# A nanobody against a helical face of a VanZ-like protein

A surface that mixes flexible, positively charged side chains with amides and hydrocarbon poses a chemical problem: any polar group that a binder buries must find a partner to replace the water it gives up. The largely helical site considered here is such a surface, on a VanZ-like domain-containing protein from Ignavibacteria. All structures and outcomes below are computed, and none is measured.

Target sequence: MQLNLSLTRLFNLLNKKPFLYVHLPLILYWSFLFIMTSIPVEKLPKFFSTQDKLEHLIAYFVLGILLKMSFTFQRKYTFAKTNSLMLSLIVIYFYAFLDEIHQLFIPGRYCDFFDWIFDIIGGTAGVFLIYYLLRMKQVDKILH

Starting nanobody: EVQLVESGGGLVQAGGSLRLSCVASGISLSSPYLAWYRQPPGNERDWVATIAGSDTDYADSVKGRFTVSRDNAKNTLYLQMNSLEPEDTATYYCWDAADEIWGQGTLVTVSS

In silico complex, binder last:
């Protein structure tokens, strides 16, 4: 399949420059999420102020992808590399919990159990997407 | 049970060559991403080489001297090390991204 070939090229690129292609995007994205949830609702652009369950799901899906990739492709900490699935899930679940608590201190926002549910569903889906993509068998013989 | 076992390490004089092998059981080395790392004595584990499909990449310090390859029929990842230098002294590990596992390591010592 052409998908498996494209994934192979992607993962090799991520490993060559993990800071530029994985860690920096994660830092910027995670900082962006924190900043957006720290802004009072009346100061947000209309699109972001709805606190839509779908927005929670998609936001944490992207975060889960970046986090799993970050643990997988970082070169320094072998424990994190060995346990990247478990650590990604732990960090996602804990941060989603802290994020809901954080919103109690922001004007126009409040803690919502269903927001937390959608956060962990989205985050878990993102983490497992990368987990399964890494397990896909290569089809490089199809190319020659 | 999934296991990676490195072999082929030993003592070699500077300028010499060694070929390291990493044999896998319980998994297929045709997974999308395999790598060699090394840990010099008293230092952190450093990336050496990556193979993904037929695409290879190398750390600048070993480029031109080391060659990574694999034999899917033998379920084996290789690292051919030529023109060895004392700075190449380290324990060498293979790593499989899909199963998130490391081998036990094989020691390479390069004497001057």
């Amino acid at each position: 399949m052409q998908l498996n070939l494209s994934l192979t090229r992607l993962f090799n690129l991520l490993n060559k420059k993990p800071f530029l292609y994985v860690h920096l995007p994660l830092i910027l994205y995670w900082s962006f999420l924190f900043i957006m949830t720290s802004i009072p609702v009346e100061k947000l652009p209309k699109f972001f102020s709805t606190q839509d369950k779908l927005e929670h799901l998609i936001a944490y899906f992207v975060l889960g992808i970046l986090l799993k990739m970050s643990f997988t492709f970082q070169r320094k900490y072998t424990f994190a590399k060995t346990n990247s699935l478990m650590l990604s899930l732990i960090v996602i679940y804990f941060y989603a919990f802290l994020d809901e608590i954080h919103q109690l201190f922001i004007p126009g926002r409040y803690c919502d159990f269903f927001d937390w549910i959608f956060d962990i569903i989205g985050g878990t889906a993102g983490v497992f997407l990368i987990y399964y993509l890494l397990r896909m068998k290569q089809v490089d013989k199809i190319l020659h | 049970e999934v296991q990676l076992v490195e072999s082929g390490g030993g003592l070699v004089q500077a300028g010499g060559s060694l070929r390291l092998s990493c044999v896998a059981s319980g998994i297929s080395l045709s997974s999308p991403y395999l790598a060699w790392y090394r840990q010099p004595p008293g230092n952190e584990r450093d990336w050496v080489a990556t193979i993904a499909g037929s695409d290879t990449d190398y750390a600048d310090s070993v480029k031109g001297r080391f060659t990574v390859s694999r034999d899917n029929a033998k379920n084996t990842l290789y690292l051919q090390m030529n023109s060895l230098e004392p700075e190449d002294t380290a324990t060498y590990y293979c790593w499989d991204a899909a199963d998130e596992i490391w081998g036990q390591g094989t020691l390479v010592t390069v004497s001057s």

Numbering runs sequentially along each chain, without an antibody scheme. Every change is made in the nanobody, and each trial is compared with the working design, the best so far.

## Contacts across the three binding loops

Trial 1 combines p.Tyr33Asp with p.Glu100Asp and gives a predicted loss. In CDR1, Tyr33 hydrogen-bonds to target Asn15 and rests against Phe73. In CDR3, Glu100 forms a salt bridge with target Lys68 and hydrogen-bonds to Ser84. Aspartate may be too short for either role, but the variant has no reliable pose to inspect.

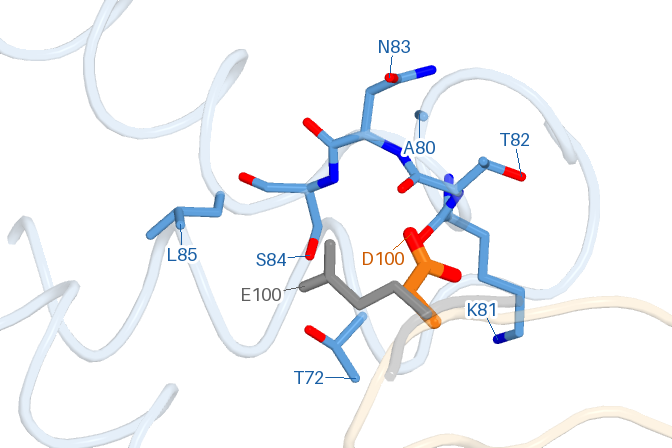
The p.Glu100Asp change, overlaid on the earlier pose near target Thr82 and Ser84, with the old side chain gray, the new one orange and target residues blue. Each close-up shows one of several predicted models, with close polar atoms joined by dashes; a bond that most other predictions lack is treated as absent in the text.

In trial 2, p.Asp55Leu with p.Ala98Asp is disfavored by the calculation. Asp55 in CDR2 only grazes target Asn12, while Ala98 in CDR3 lies against target Arg135 and bonds to it through the backbone. An acid beside arginine looks complementary, yet the variant cannot be placed confidently.

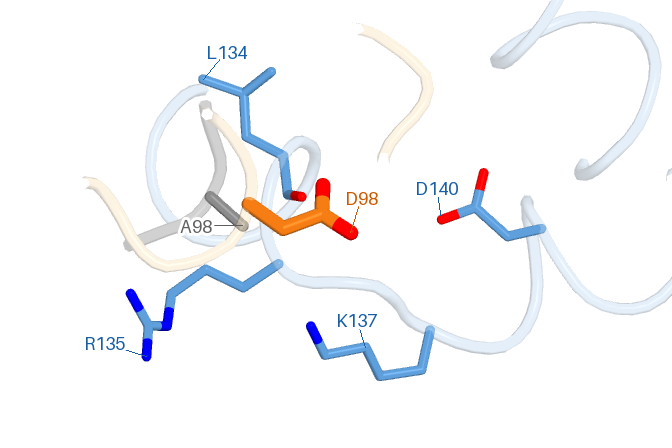
The p.Ala98Asp change beside target Leu134 and Arg135.

Trial 3, p.Ser30Arg with p.Tyr33Lys, is inferior by the score. Ser30 in CDR1 sits at the edge of target Lys137, so arginine could be repelled, and lysine removes the ring that meets target Phe73. The pose is again uncertain.

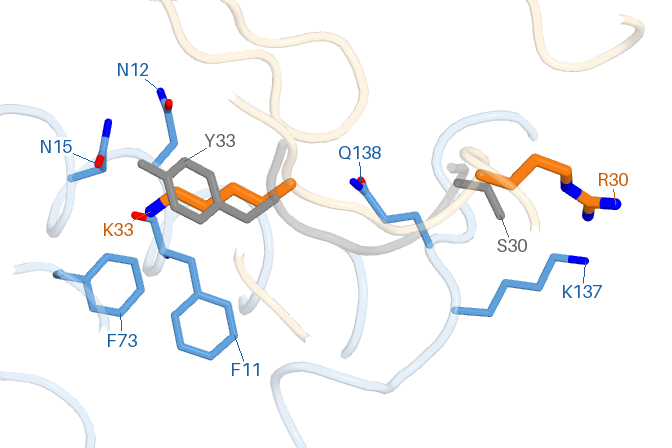
The p.Tyr33Lys and p.Ser30Arg changes, overlaid on the earlier pose near target Asn15, Phe73 and Lys137.

The pair in trial 4, p.Gly53Tyr and p.Glu100Lys, is predicted to impair binding. Gly53 in CDR2 only brushes target Thr8 and Gln138. Reversing the charge that faces target Lys68 is a plausible cost, although no dependable pose confirms it.

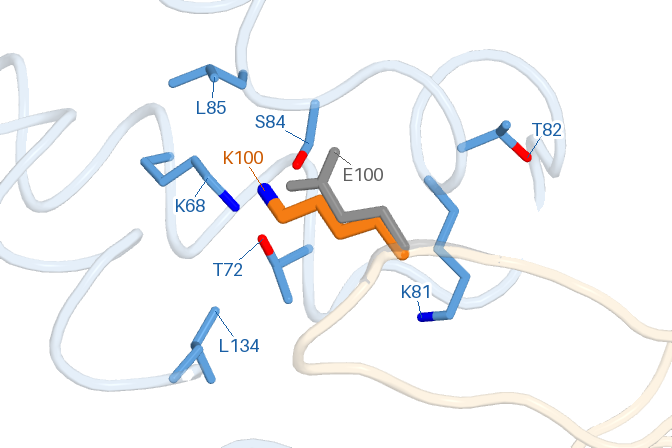
The p.Glu100Lys change, overlaid on the earlier pose near target Lys68 and Ser84.

With p.Asp57His and p.Ala98Met, trial 5 yields a predicted loss. It removes a CDR2 acid lying against target Lys16 and adds bulk beside target Arg135. Either could matter, and the new contacts are unresolved.

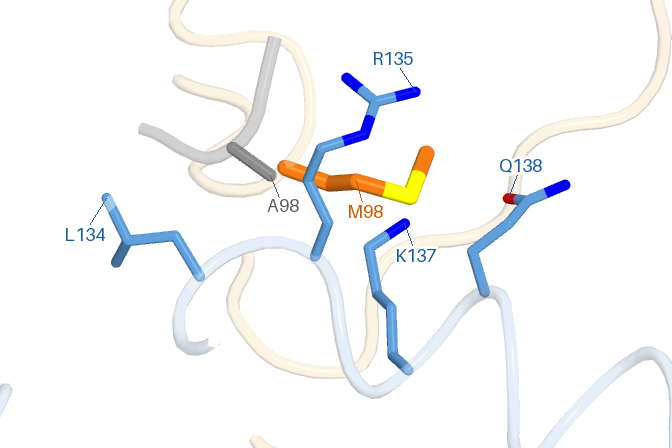
The p.Ala98Met change near target Leu134 and Arg135.

Trial 6 joins p.Tyr33Arg to p.Asp57Phe and is inferior by the score. Losing an acid near target Lys16 while adding a base near Asn15 may suit this cationic face poorly. No convincing pose emerges.

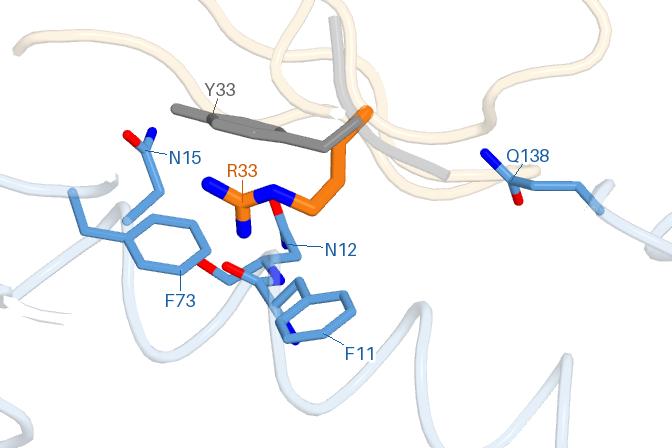
The p.Tyr33Arg change, overlaid on the earlier pose near target Asn15 and Phe73.

## The CDR3 tip and the neighbouring loops

In trial 7, p.Ser31Asp with p.Glu100Pro is disfavored by the calculation. Ser31 in CDR1 has no stable target contact, whereas proline removes the carboxylate serving target Lys68 and Ser84 and constrains the backbone. The placement is uncertain, so the starting sequence still stands.

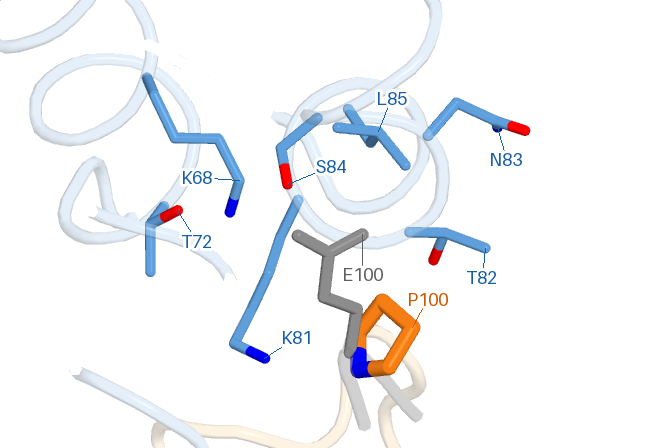
The p.Glu100Pro change near target Lys68 and Ser84.

Trial 8 introduces p.Asp55Ser and p.Ala98Ser, for a large predicted gain. Where Asp55 hardly reached the target, Ser55 lies against Asn12 and hydrogen-bonds to Asn15 through both side chain and backbone. Ser98 keeps the contacts with target Arg135 and adds a hydrogen bond to the Leu134 backbone. Small hydroxyl groups plausibly suit these neutral partners, since they bond without burying a charge. The pose also shifts, bringing binder Pro32 against target Phe11, so credit cannot be divided. This becomes the working design.

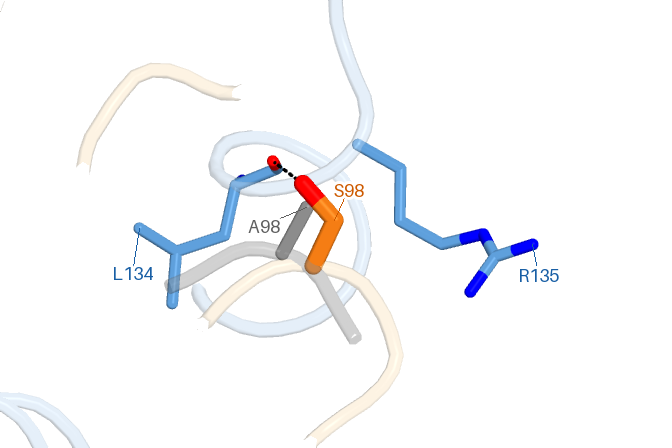
The p.Ala98Ser change beside target Leu134 and Arg135.

## The CDR1 loop

Trial 9, p.Ser30Asp with p.Pro32Asn, is predicted to impair binding severely. In the working design, Ser30 makes a backbone hydrogen bond with target Gln138, and Pro32 covers target Phe11 and Leu134. The pose moves, and both replacements merely skim target Lys137. A polar amide is probably a poor cover for that hydrophobic patch.

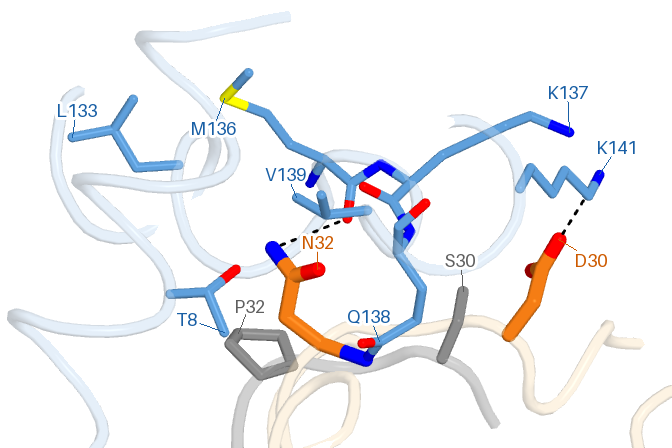
The p.Pro32Asn and p.Ser30Asp changes near target Lys137 and Gln138.

The calculation disfavors trial 10, p.Ser30Tyr with p.Tyr33Val. Tyr30 leans on target Gln138 without the former backbone bond. Val33 touches target Phe11 instead of Thr72 and Phe73, perhaps because it is too short to reach them. Binder Ser55 also loses its backbone bond to target Asn15.

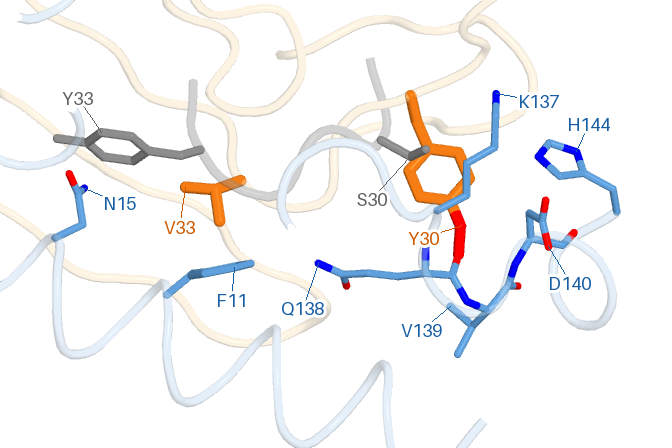
The p.Tyr33Val and p.Ser30Tyr changes near target Phe11 and Gln138.

In trial 11, p.Tyr33Leu with p.Asp99Tyr is superior by the score. Leu33 preserves the packing on target Thr72 and Phe73, suggesting that a nonpolar side chain of sufficient reach can replace the ring. In CDR3, Tyr99 trades a salt bridge with target Arg135 for packing against it. Aromatic rings often pair well with arginine, while exposed salt bridges may contribute little. Both changes are kept, their separate effects unknown.

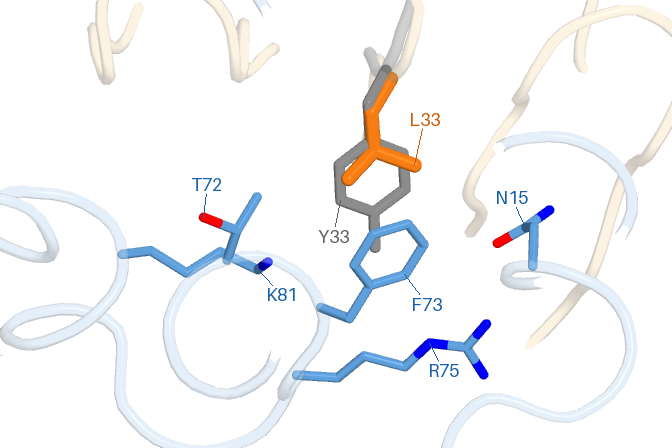
The p.Tyr33Leu change near target Thr72 and Phe73.

Trial 12 adds p.Ser28Tyr and p.Pro32Phe and is predicted to improve binding. Ser28 scarcely meets target Lys137, whereas Tyr28 lies against both Lys137 and Gln138. Phe32 gives up proline's contacts with target Gln138, keeps Phe11 and Leu134, and extends to Asn4, Leu7 and Thr8. Broader burial of nonpolar surface is a likely explanation, and the pair enters the working design.

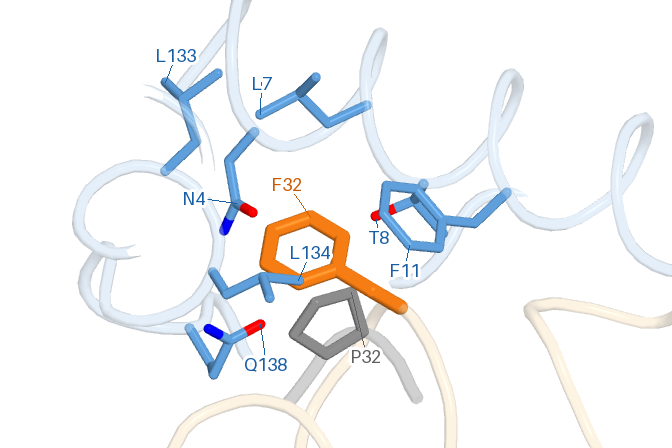
The p.Pro32Phe change among target Asn4, Leu7, Thr8, Phe11 and Leu134.

## CDR1 together with CDR2

Trial 13 makes two reversions, p.Leu33Tyr and p.Ser55Asp, and brings a large predicted loss. Tyr33 meets target Asn15 and Lys81 instead of Thr72 and Phe73. Asp55 gains a salt bridge with target Lys16 but gives up the hydrogen bonds to Asn12 and Asn15, an apparently poor exchange. Binder Phe32 also loses target Leu7.

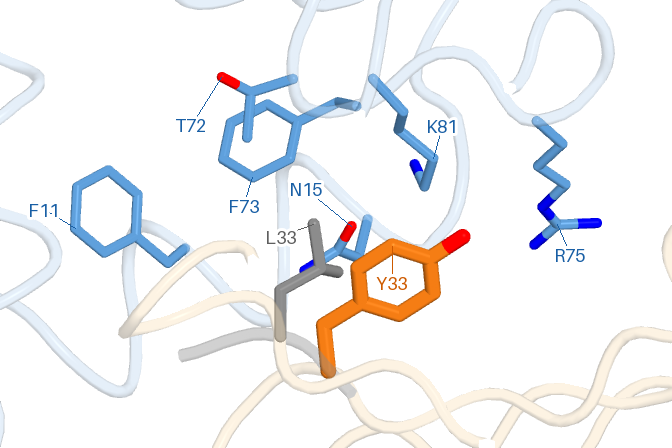
The p.Leu33Tyr change near target Asn15, Thr72, Phe73 and Lys81.

The changes of trial 14, p.Phe32Val and p.Thr50Gly, are inferior by the score. Val32 retains target Phe11 and Leu134 but no longer reaches Asn4, Leu7 or Thr8. Position 50 in CDR2 is marginal to the interface before and after, so the smaller cover is the likelier cause, though glycine could also loosen the nanobody.

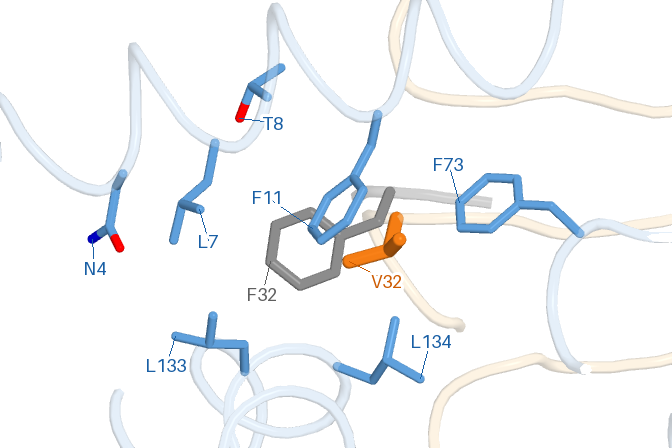
The p.Phe32Val change near target Leu7, Phe11 and Leu134.

Trial 15 pairs p.Tyr28Thr with p.Ser55Asp and is disfavored by the calculation. Thr28 replaces the ring's packing on target Lys137 and Gln138 with a backbone bond to Gln138 and a contact with Lys141. Asp55 again trades the target asparagines for Lys16. Two losses sharing this change cast suspicion on it without isolating it.

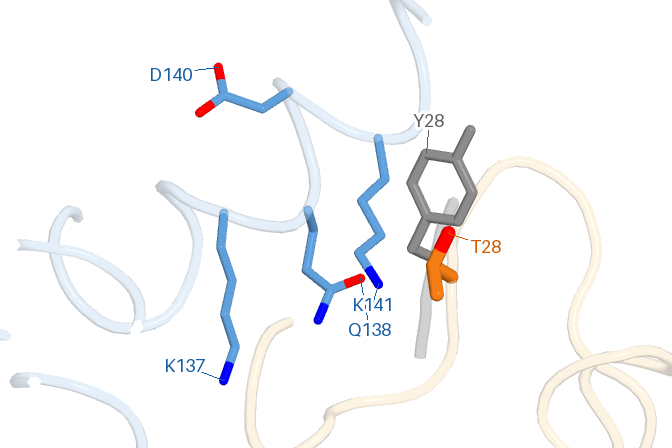
The p.Tyr28Thr change near target Lys137, Gln138 and Lys141.

## The assembled interface

The best design is that of trial 12, carrying p.Ser28Tyr, p.Pro32Phe, p.Tyr33Leu, p.Asp55Ser, p.Ala98Ser and p.Asp99Tyr. It is far superior to the start by the score, and its modelled interface is moderately confident.

Final nanobody: EVQLVESGGGLVQAGGSLRLSCVASGIYLSSFLLAWYRQPPGNERDWVATIAGSSTDYADSVKGRFTVSRDNAKNTLYLQMNSLEPEDTATYYCWDASYEIWGQGTLVTVSS

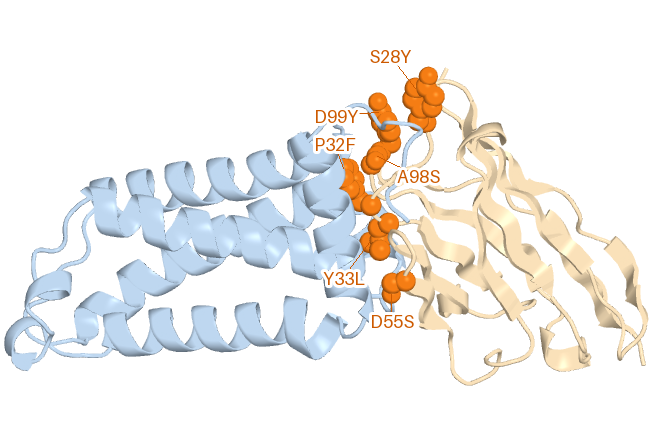
The final complex, with the target pale blue, the binder pale orange and side chains that differ from the start as orange spheres.

Because all changes come in pairs, the preferences at single positions are inferences. The predictions favor a large hydrophobic side chain at binder position 32, over target Leu7, Phe11 and Leu134, and leucine at 33, against Thr72 and Phe73. They favor serine at 55 and 98, bonding respectively to the target asparagines and the Leu134 backbone, and tyrosine at 28 and 99, along target Lys137 and Arg135. Binder Glu100 is best kept facing target Lys68 and Ser84, and Asp57 ends up paired with target Arg75. Framework residues Tyr37, Trp47 and Trp102, never varied, cover the target stretch from Arg75 to Thr82.

The calculations argue against charge at position 33, small or polar residues at 32, and replacing Ser30 or Glu100. They also discourage adding acids merely because the target is basic: on this face, they tend to favor close packing and neutral hydrogen bonds over extra salt bridges.